Client: The target is a bacterial bAvd-like domain-containing protein: MLIVKKAYDFSKWLLLHTGKFPKSYRFSIAVRIENSILEFTELVAVANMRNVKRPLLEQADEVLTRLRILVRLSFDMKFISLNSYEFGSSQISELGKMLGGWIKKA

The starting antibody Fv is: VH: QVQLVQSGAEVKKPGASVKVSCKASGYNFTSDTIHWVRQAPGQGLEWIGYINPVIGVPYYNQKFKNRVTMTRDTSTSTAYMELSRLRSEDTAVYYCAREEVPPGGVYDFMGIWGQGTTLTVSS VL: DIQMTQSPSSLSASVGDRVTITCKASQSVYYDSYNYLNWYQQKPGKAPKLLIYAASNLQSGVPSRFSGSGSGTDFTLTISPVQAEDFATYYCQQLLIKPYTFGAGTKLELK

Modelled complex:
């Protein structure tokens, strides 16, 4: 399933970047980003296996909104570069488009 | 010692394709974005795009979008750029470059460059 | 696209001279703490070498006779004093808006 594969691939990229965050933010901002993308990936993977999908998909949408905020905050705090922020933001937007389309059909 | 070593010179006819390789050593290949830049004879530099090696997602300069494919092989630490439907104006030296950040900052720059691959497109 | 205009296209200098090269962007390359402007040196048959990043920061291992200044749209690379090994072509590059673009280059020649 394409959304699960994209979320999994994006999680690898995110973990690479959060592993470079200043130590003082690893237990706050970095952990929250890591938990958010892992939660998103789990929600969309489980939704693929369930008959009643919409509650899981709506929760995934909320998690994606939180992730967008945290990635922007990471850019504003100078933890990630402009190019990394643009890439991360584009990947979140693609996941959002795929999720939105799925919610319409669910 | 971080190093990018590119494949050798190529001679191609119009309409053909070329695949240039860029082998990384001395660092974790998946950690940094690889850019591709070309330079026609006697001309300046032109950015073609980049690839994110950890997940293999490229970003292309729109000028090349329909003719360029960037890939990578993490098992060999090698990035690839394939240019199709070659024209004589594609004659250039093609460079790969590793994206880096300065100490204590998050400003990206192309710090380590391959030696270049000369492509000649002629009848 | 941001167009980068370098001047002059070429110039001649003697060893010991002070040289300035200018680069003008068609729109500002400043965003959130950085001027997204780099300077490169390229010698014949060689890959470009980064000299200056973020308009004014000297790359590690680059001699202090190289300096960069400017902000927004107008940028300058200064070489003082020029050494024999500095005869090369110099390029500016913006990295704010994709596609990333280079100036056409400035060739510095021995007088």
């Amino acid at each position: 399933m394409l959304i699960v594969k994209k979320a999994y691939d994006f999680s690898k990229w995110l973990l690479l970047h959060t592993g470079k965050f200043p130590k003082s933010y690893r237990f706050s901002i970095a952990v929250r980003i890591e938990n958010s993308i892992l939660e998103f990936t789990e929600l969309v993977a489980v939704a693929n296996m369930r008959n009643v999908k919409r509650p899981l998909l709506e929760q995934a949408d909320e998690v994606l909104t939180r992730l967008r905020i945290l990635v922007r905050l990471s850019f504003d705090m100078k933890f990630i570069s402009l190019n990394s922020y643009e890439f991360g933001s584009s990947q979140i937007s693609e996941l959002g488009k795929m999720l939105g389309g799925w919610i319409k059909k669910a | 010692q971080v190093q990018l070593v590119q494949s050798g010179a190529e001679v191609k006819k119009p309409g053909a394709s070329v695949k240039v390789s860029c082998k990384a050593s001395g660092y974790n290949f998946t950690s940094d974005t690889i850019h591709w830049v070309r330079q026609a004879p006697g001309q300046g530099l032109e950015w073609i795009g980049y690839i994110n090696p950890v997940i293999g997602v490229p970003y292309y300069n729109q000028k090349f979008k329909n003719r360029v494919t960037m890939t990578r092989d993490t098992s060999t630490s090698t990035a690839y750029m394939e240019l199709s439907r070659l024209r004589s104006e594609d004659t250039a030296v093609y460079y790969c470059a590793r994206e880096e950040v300065p100490p204590g900052g998050v400003y990206d720059f192309m710090g380590i460059w391959g030696q270049g691959t000369t492509l000649t497109v002629s009848s | 696209d941001i167009q980068m205009t370098q001047s002059p296209s070429s110039l001649s200098a003697s060893v010991g001279d002070r040289v300035t090269i200018t680069c003008k962007a068609s729109q500002s390359v400043y965003y959130d703490s950085y001027n997204y402007l780099n300077w490169y040196q390229q010698k014949p048959g060689k890959a470009p070498k980064l000299l200056i990043y973020a308009a004014s920061n000297l790359q590690s291992g680059v001699p202090s006779r190289f300096s960069g200044s400017g902000s927004g749209t107008d940028f300058t690379l200064t070489i003082s004093p020029v050494q024999a090994e500095d005869f090369a072509t110099y390029y500016c590059q913006q990295l704010l808006i994709k596609p990333y673009t280079f100036g056409a280059g400035t060739k510095l020649e021995l007088k």

Consultant: Every structure and outcome here comes from computational prediction, with no lab measurement behind it.

Client: With residues numbered sequentially along the heavy chain (HC) and light chain (LC), what does LC L95F + Y100H do?

Consultant: It is predicted to be tolerated, leaving the start as our baseline. LC Tyr100 hydrogen-bonds to target Asn83, whereas histidine finds no lasting partner, and LC Phe95 only grazes the target. New packing elsewhere, including HC Asp108 against Asn83, may compensate.

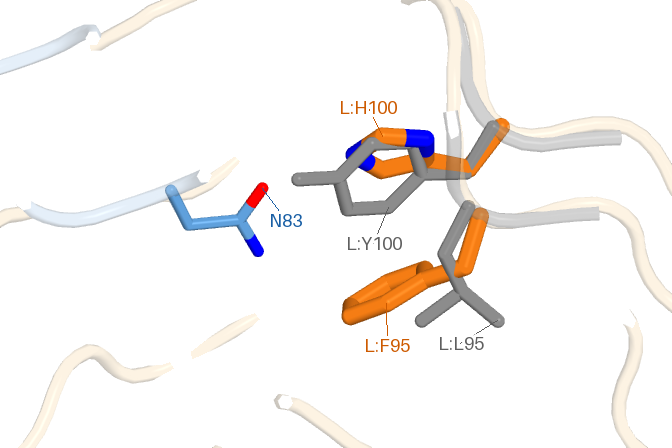
LC L95F + Y100H is shown near target Asn83, with old side chains gray, new ones orange and target residues blue. The close-ups each come from a single predicted structure, whose polar contacts are dashed; the text counts only contacts that most of the models share.

Client: What about HC D108N + LC D32Y?

Consultant: Predicted affinity decreases sharply. HC Asn108 touches target Ser81 without aspartate's hydrogen bond. LC Tyr32 lies against target Phe75 and Asp76 but gives up the bonds to Lys78. Either loss of polar pairing could be responsible.

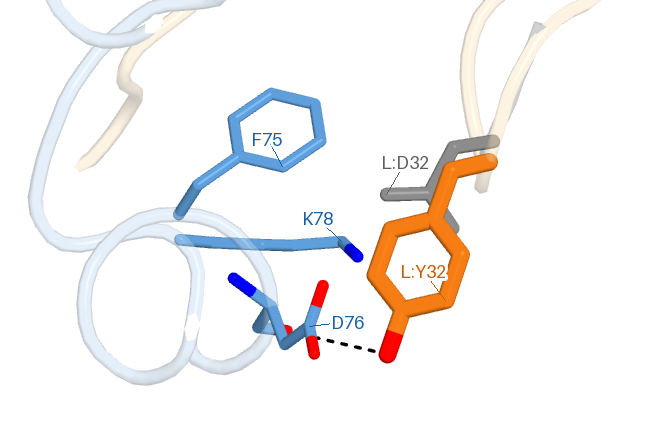
LC D32Y is shown with target Phe75, Asp76 and Lys78.

Client: And HC E99L + LC D32N?

Consultant: This candidate is favored by the calculation and becomes the baseline. LC Asp32 formed a salt bridge with target Lys78 but sat near the negative Asp76. Neutral asparagine presumably relieves that repulsion while still hydrogen-bonding to Lys78. HC Leu99 replaces a hydrogen bond to target Asn83 with packing, and HC Thr33 now bonds to that residue. Neither substitution can be credited separately.

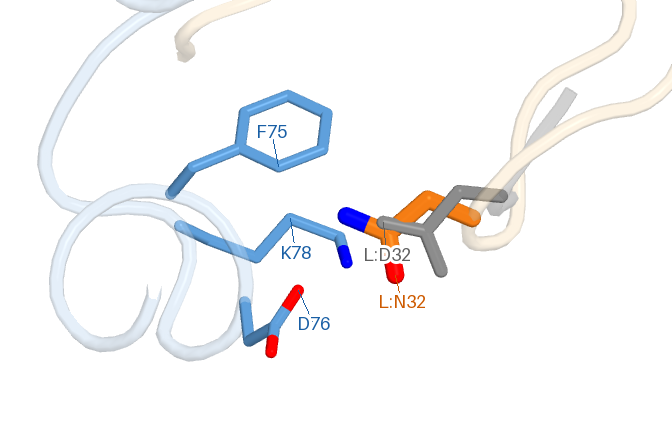
LC D32N appears beside target Phe75, Asp76 and Lys78.

Client: How does HC Y50L + LC Y100S compare?

Consultant: It is predicted to be severely damaging. HC Tyr50 rests against target Phe87, while leucine merely brushes Asn83. LC Ser100 loses tyrosine's faint touch on target Asn83. Removing both rings probably leaves this region underfilled.

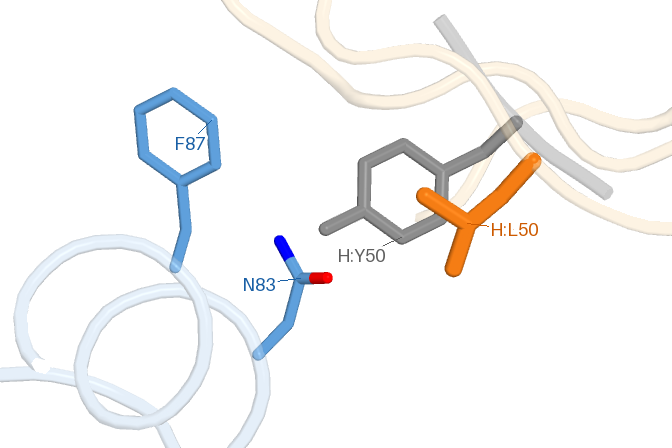
HC Y50L is drawn with target Asn83 and Phe87.

Client: What happens with LC S33R?

Consultant: Predicted affinity decreases. Serine only skims target Lys78, and arginine brings a positive charge close to it, suggesting repulsion. HC Tyr50 also loses its packing against target Phe87.

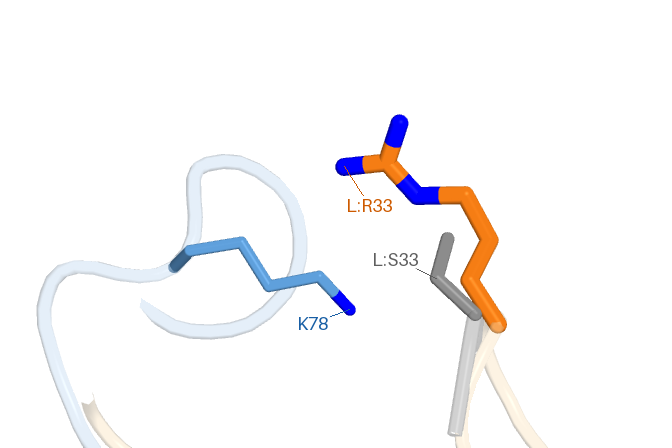
LC S33R is shown beside target Lys78.

Client: And LC N32M + L96M?

Consultant: The pair is disfavored by the calculation. LC Met32 keeps the backbone hydrogen bond to target Lys78 but lacks asparagine's side-chain bond, and it shifts from Phe75 to Asp76. LC residue 96 stays marginal either way, so lost polarity at 32 is a plausible, unisolated cause.

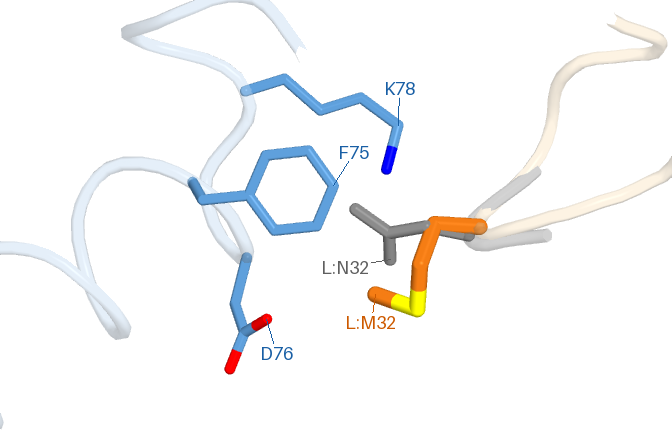
LC N32M appears with target Phe75, Asp76 and Lys78.

Client: How does LC Y31K + Y36K fare?

Consultant: It is strongly disfavored by the calculation, and no reliable binding arrangement emerges. Both tyrosines covered target Leu82, with LC Tyr31 also meeting Phe75 and hydrogen-bonding to Arg72. Two lysines probably suit this hydrophobic patch poorly.

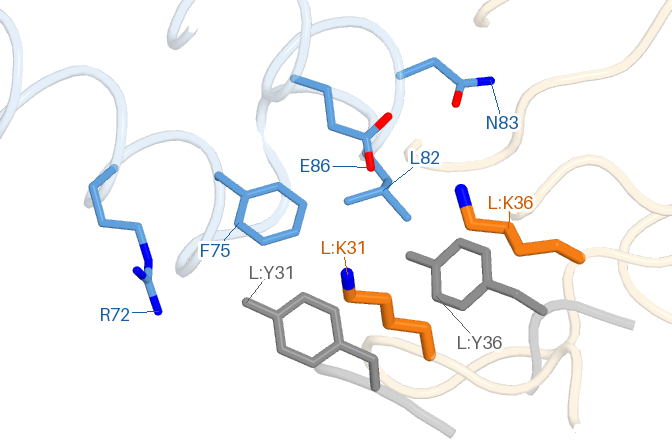
LC Y31K + Y36K is drawn with target Arg72, Phe75, Leu82, Asn83 and Glu86.

Client: What about LC Y36W?

Consultant: Predicted affinity decreases steeply. Tryptophan still meets target Leu82, as tyrosine did, but packing is lost between HC Tyr50 and target Phe87, and between HC Val106 and target Ser81. The larger ring may disturb how the antibody sits.

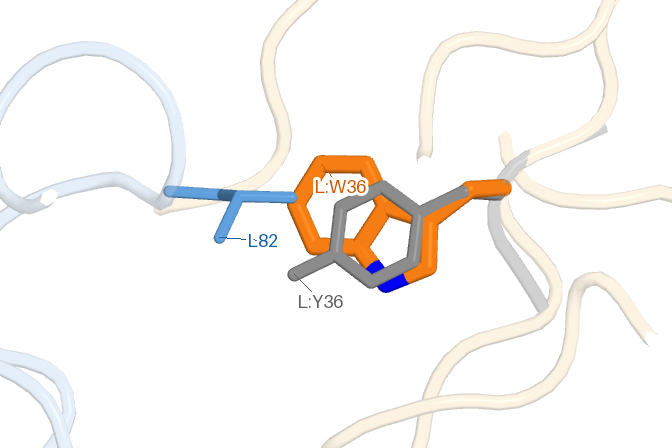
LC Y36W is shown with target Leu82.

Client: And LC Y31N + Y34E?

Consultant: Predicted affinity is essentially unchanged, and the baseline stands. LC Asn31 loses the bond to target Arg72 and most contact with Phe75 and Leu82. LC Glu34 turns packing against target Lys78 into a salt bridge, which may offset that loss.

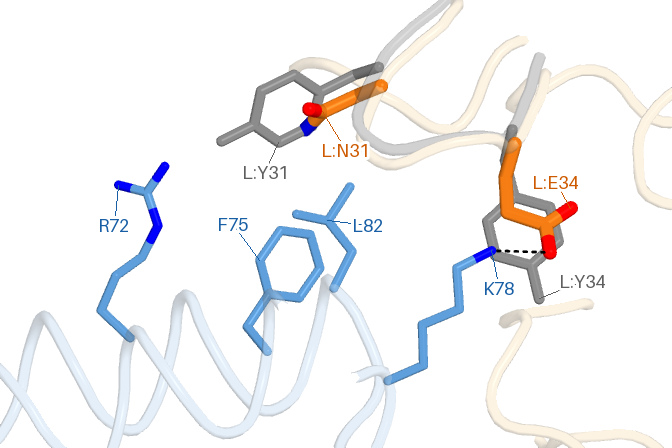
LC Y31N + Y34E appears with target Arg72, Phe75, Lys78 and Leu82.

Client: What does LC L95N do?

Consultant: It is predicted to be highly damaging. Both side chains hardly reach target Leu82, so direct contact doesn't explain it. HC Thr33, Tyr50 and Asp108 each lose a target contact, suggesting that a hydrophobic residue here supports the neighboring loops.

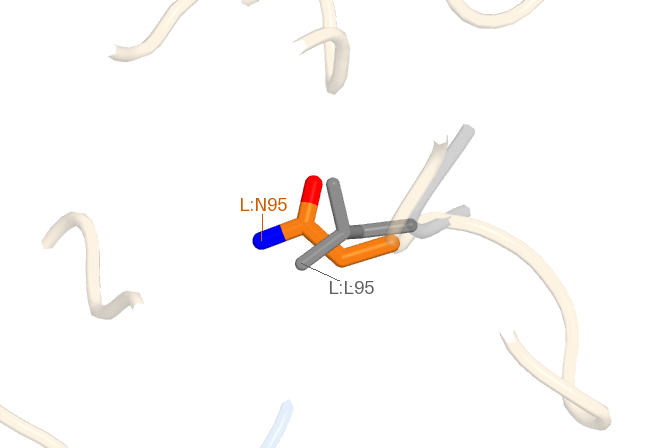
LC L95N is shown with no target residue near enough to draw.

Client: How about HC N52V + V54M?

Consultant: Predicted affinity increases, and both substitutions enter the baseline. HC Val52 retains asparagine's contact with target Phe87. HC Met54 keeps target Leu16 and trades Trp13 for Lys12, while HC Ile55 picks up both Trp13 and Lys12. Broader nonpolar packing may explain the joint gain.

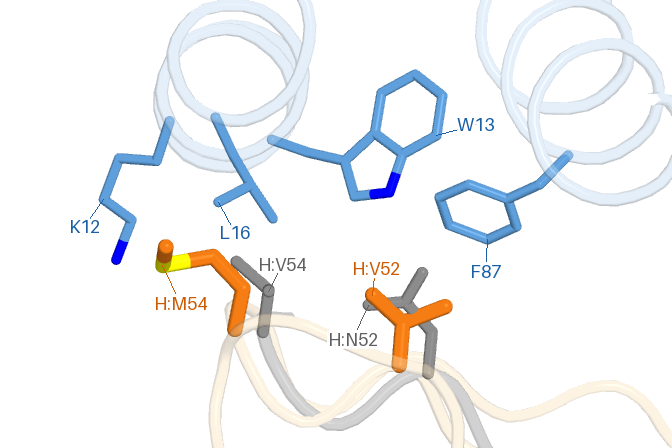
HC N52V + V54M is drawn with target Lys12, Trp13, Leu16 and Phe87.

Client: And LC N32D + Y36Q?

Consultant: This candidate is heavily disfavored by the calculation, with no trustworthy placement on the target. Aspartate presumably restores the repulsion with target Asp76 that asparagine avoided, while glutamine removes the ring that covered target Leu82.

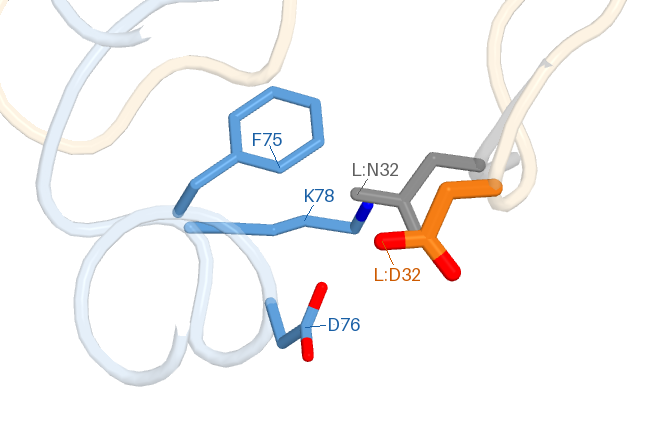
LC N32D is overlaid on the baseline's pose beside target Phe75, Asp76 and Lys78.

Client: What about LC S33E?

Consultant: It is predicted to be tolerated but isn't carried forward. Glutamate makes fuller contact with target Lys78 than serine, though no salt bridge forms. The contrast with arginine fits a site that disfavors positive charge.

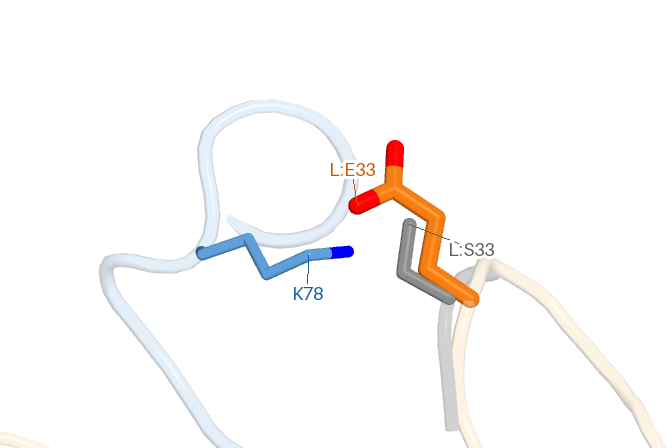
LC S33E appears beside target Lys78.

Client: How does HC Y50M + L99A do?

Consultant: Predicted affinity decreases greatly. HC Met50 settles against target Asn83, which tyrosine only grazes in this baseline, but HC Ala99 loses leucine's packing there. HC Asp108 also loses its bond to the Asn83 backbone. A gap left by alanine or the missing ring could be responsible.

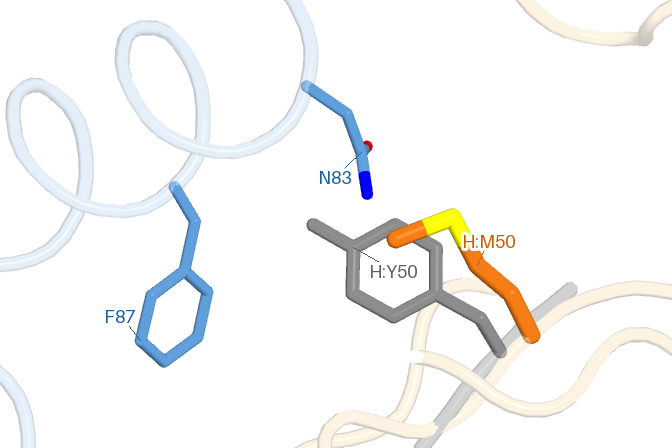
HC Y50M is shown with target Asn83 and Phe87.

Client: And HC I55Y?

Consultant: It is predicted to be very damaging. Isoleucine contacts target Asp9, Lys12, Trp13 and Phe87. Tyrosine loses Lys12 but adds Phe10 and Gln91, plus hydrogen bonds to the target backbone at Asp9 and Phe10. These contacts don't explain the result, though the ring may be too bulky.

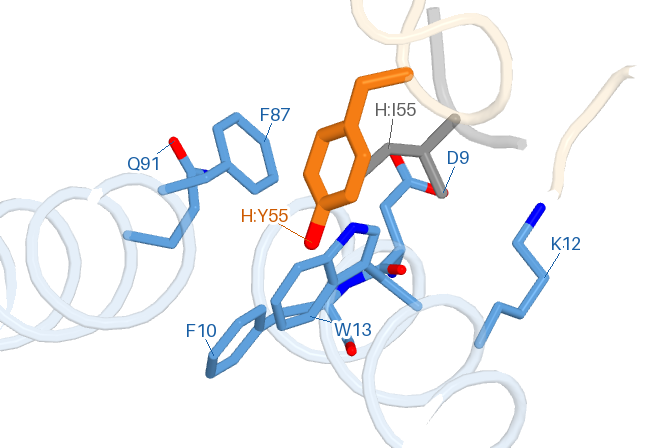
HC I55Y is drawn with target Asp9, Phe10, Lys12, Trp13, Phe87 and Gln91.

Client: What happens with HC V52E?

Consultant: It is predicted to be advantageous and joins the baseline. Glutamate keeps valine's contact with target Phe87 and also reaches Trp13. HC Met54 gains target Trp13 too, and HC Thr33 bonds to target Asn83 again. With no salt bridge involved, length may matter more than charge.

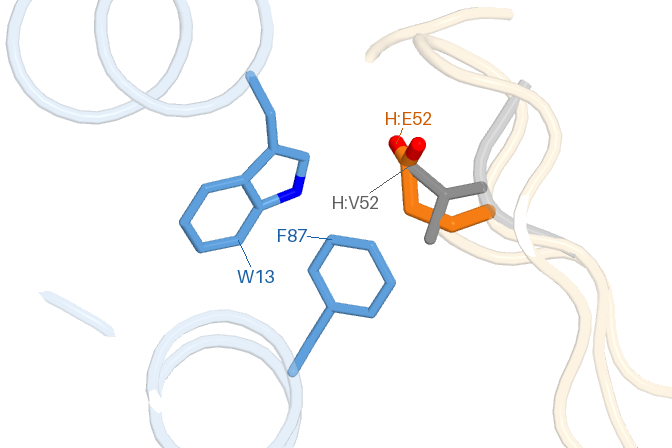
HC V52E appears with target Trp13 and Phe87.

Client: And HC S31W + LC K98T?

Consultant: The pair is disfavored by the calculation. HC Trp31 engages target Leu16 and Lys20, which serine scarcely reached. However, LC Thr98 forfeits lysine's salt bridge to target Glu86 and hydrogen bond to Asn83, which probably outweighs the added packing.

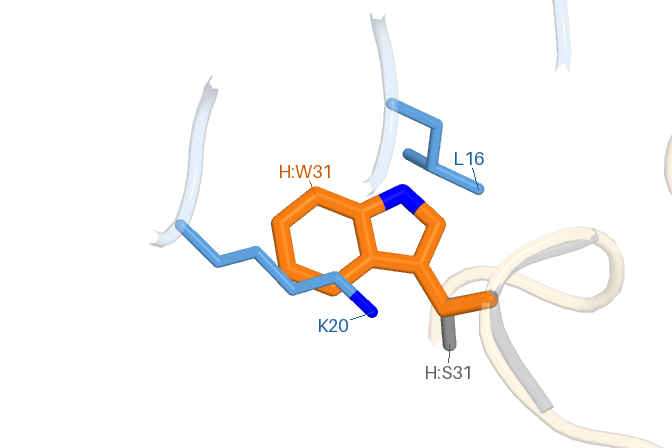
HC S31W is shown with target Leu16 and Lys20.

Client: Which candidate ranks highest overall?

Consultant: The one carrying HC N52E + V54M + E99L and LC D32N relative to the start. Its predicted affinity is far higher, and its interface is confidently modelled: VH: QVQLVQSGAEVKKPGASVKVSCKASGYNFTSDTIHWVRQAPGQGLEWIGYIEPMIGVPYYNQKFKNRVTMTRDTSTSTAYMELSRLRSEDTAVYYCARLEVPPGGVYDFMGIWGQGTTLTVSS VL: DIQMTQSPSSLSASVGDRVTITCKASQSVYYNSYNYLNWYQQKPGKAPKLLIYAASNLQSGVPSRFSGSGSGTDFTLTISPVQAEDFATYYCQQLLIKPYTFGAGTKLELK

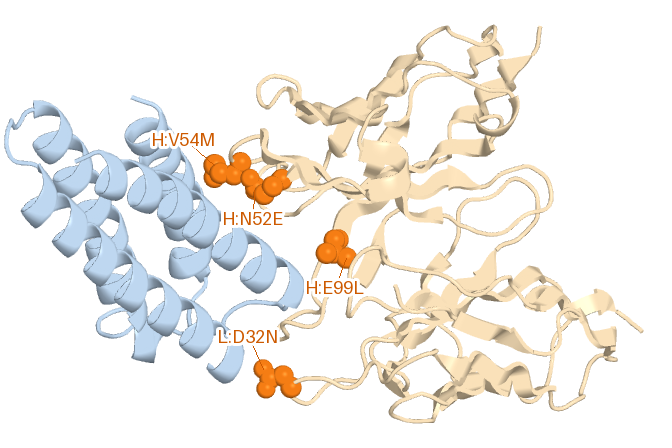
The whole complex shows the target in pale blue and the binder in pale orange, with side chains that differ from the start as orange spheres.

Client: What does this target want from a binder?

Consultant: Around target Trp13 and Phe87, the predictions favor close packing by long, flexible HC Glu52 and Met54, compact HC Ile55 and Val57, and aromatic HC Tyr50.

At target Asn83, they favor HC Leu99 packing amid hydrogen bonds from HC Thr33, HC Asp108, LC Tyr100 and LC Lys98, whose positive charge also pairs with target Glu86. Nearby, HC Val106 covers the target loop from Lys78 to Ser81. The preferred partners are LC Tyr36 for target Leu82 and small, neutral, polar LC Asn32 between target Asp76 and Lys78, with a hydrophobic LC residue 95 as likely support.

The predictions argue against larger rings at HC 55 or LC 36, positive charge at LC 33 and a polar residue at LC 95. Less certainly, because those substitutions came in pairs, they also discourage removing HC Tyr50, HC Asp108 or LC Lys98.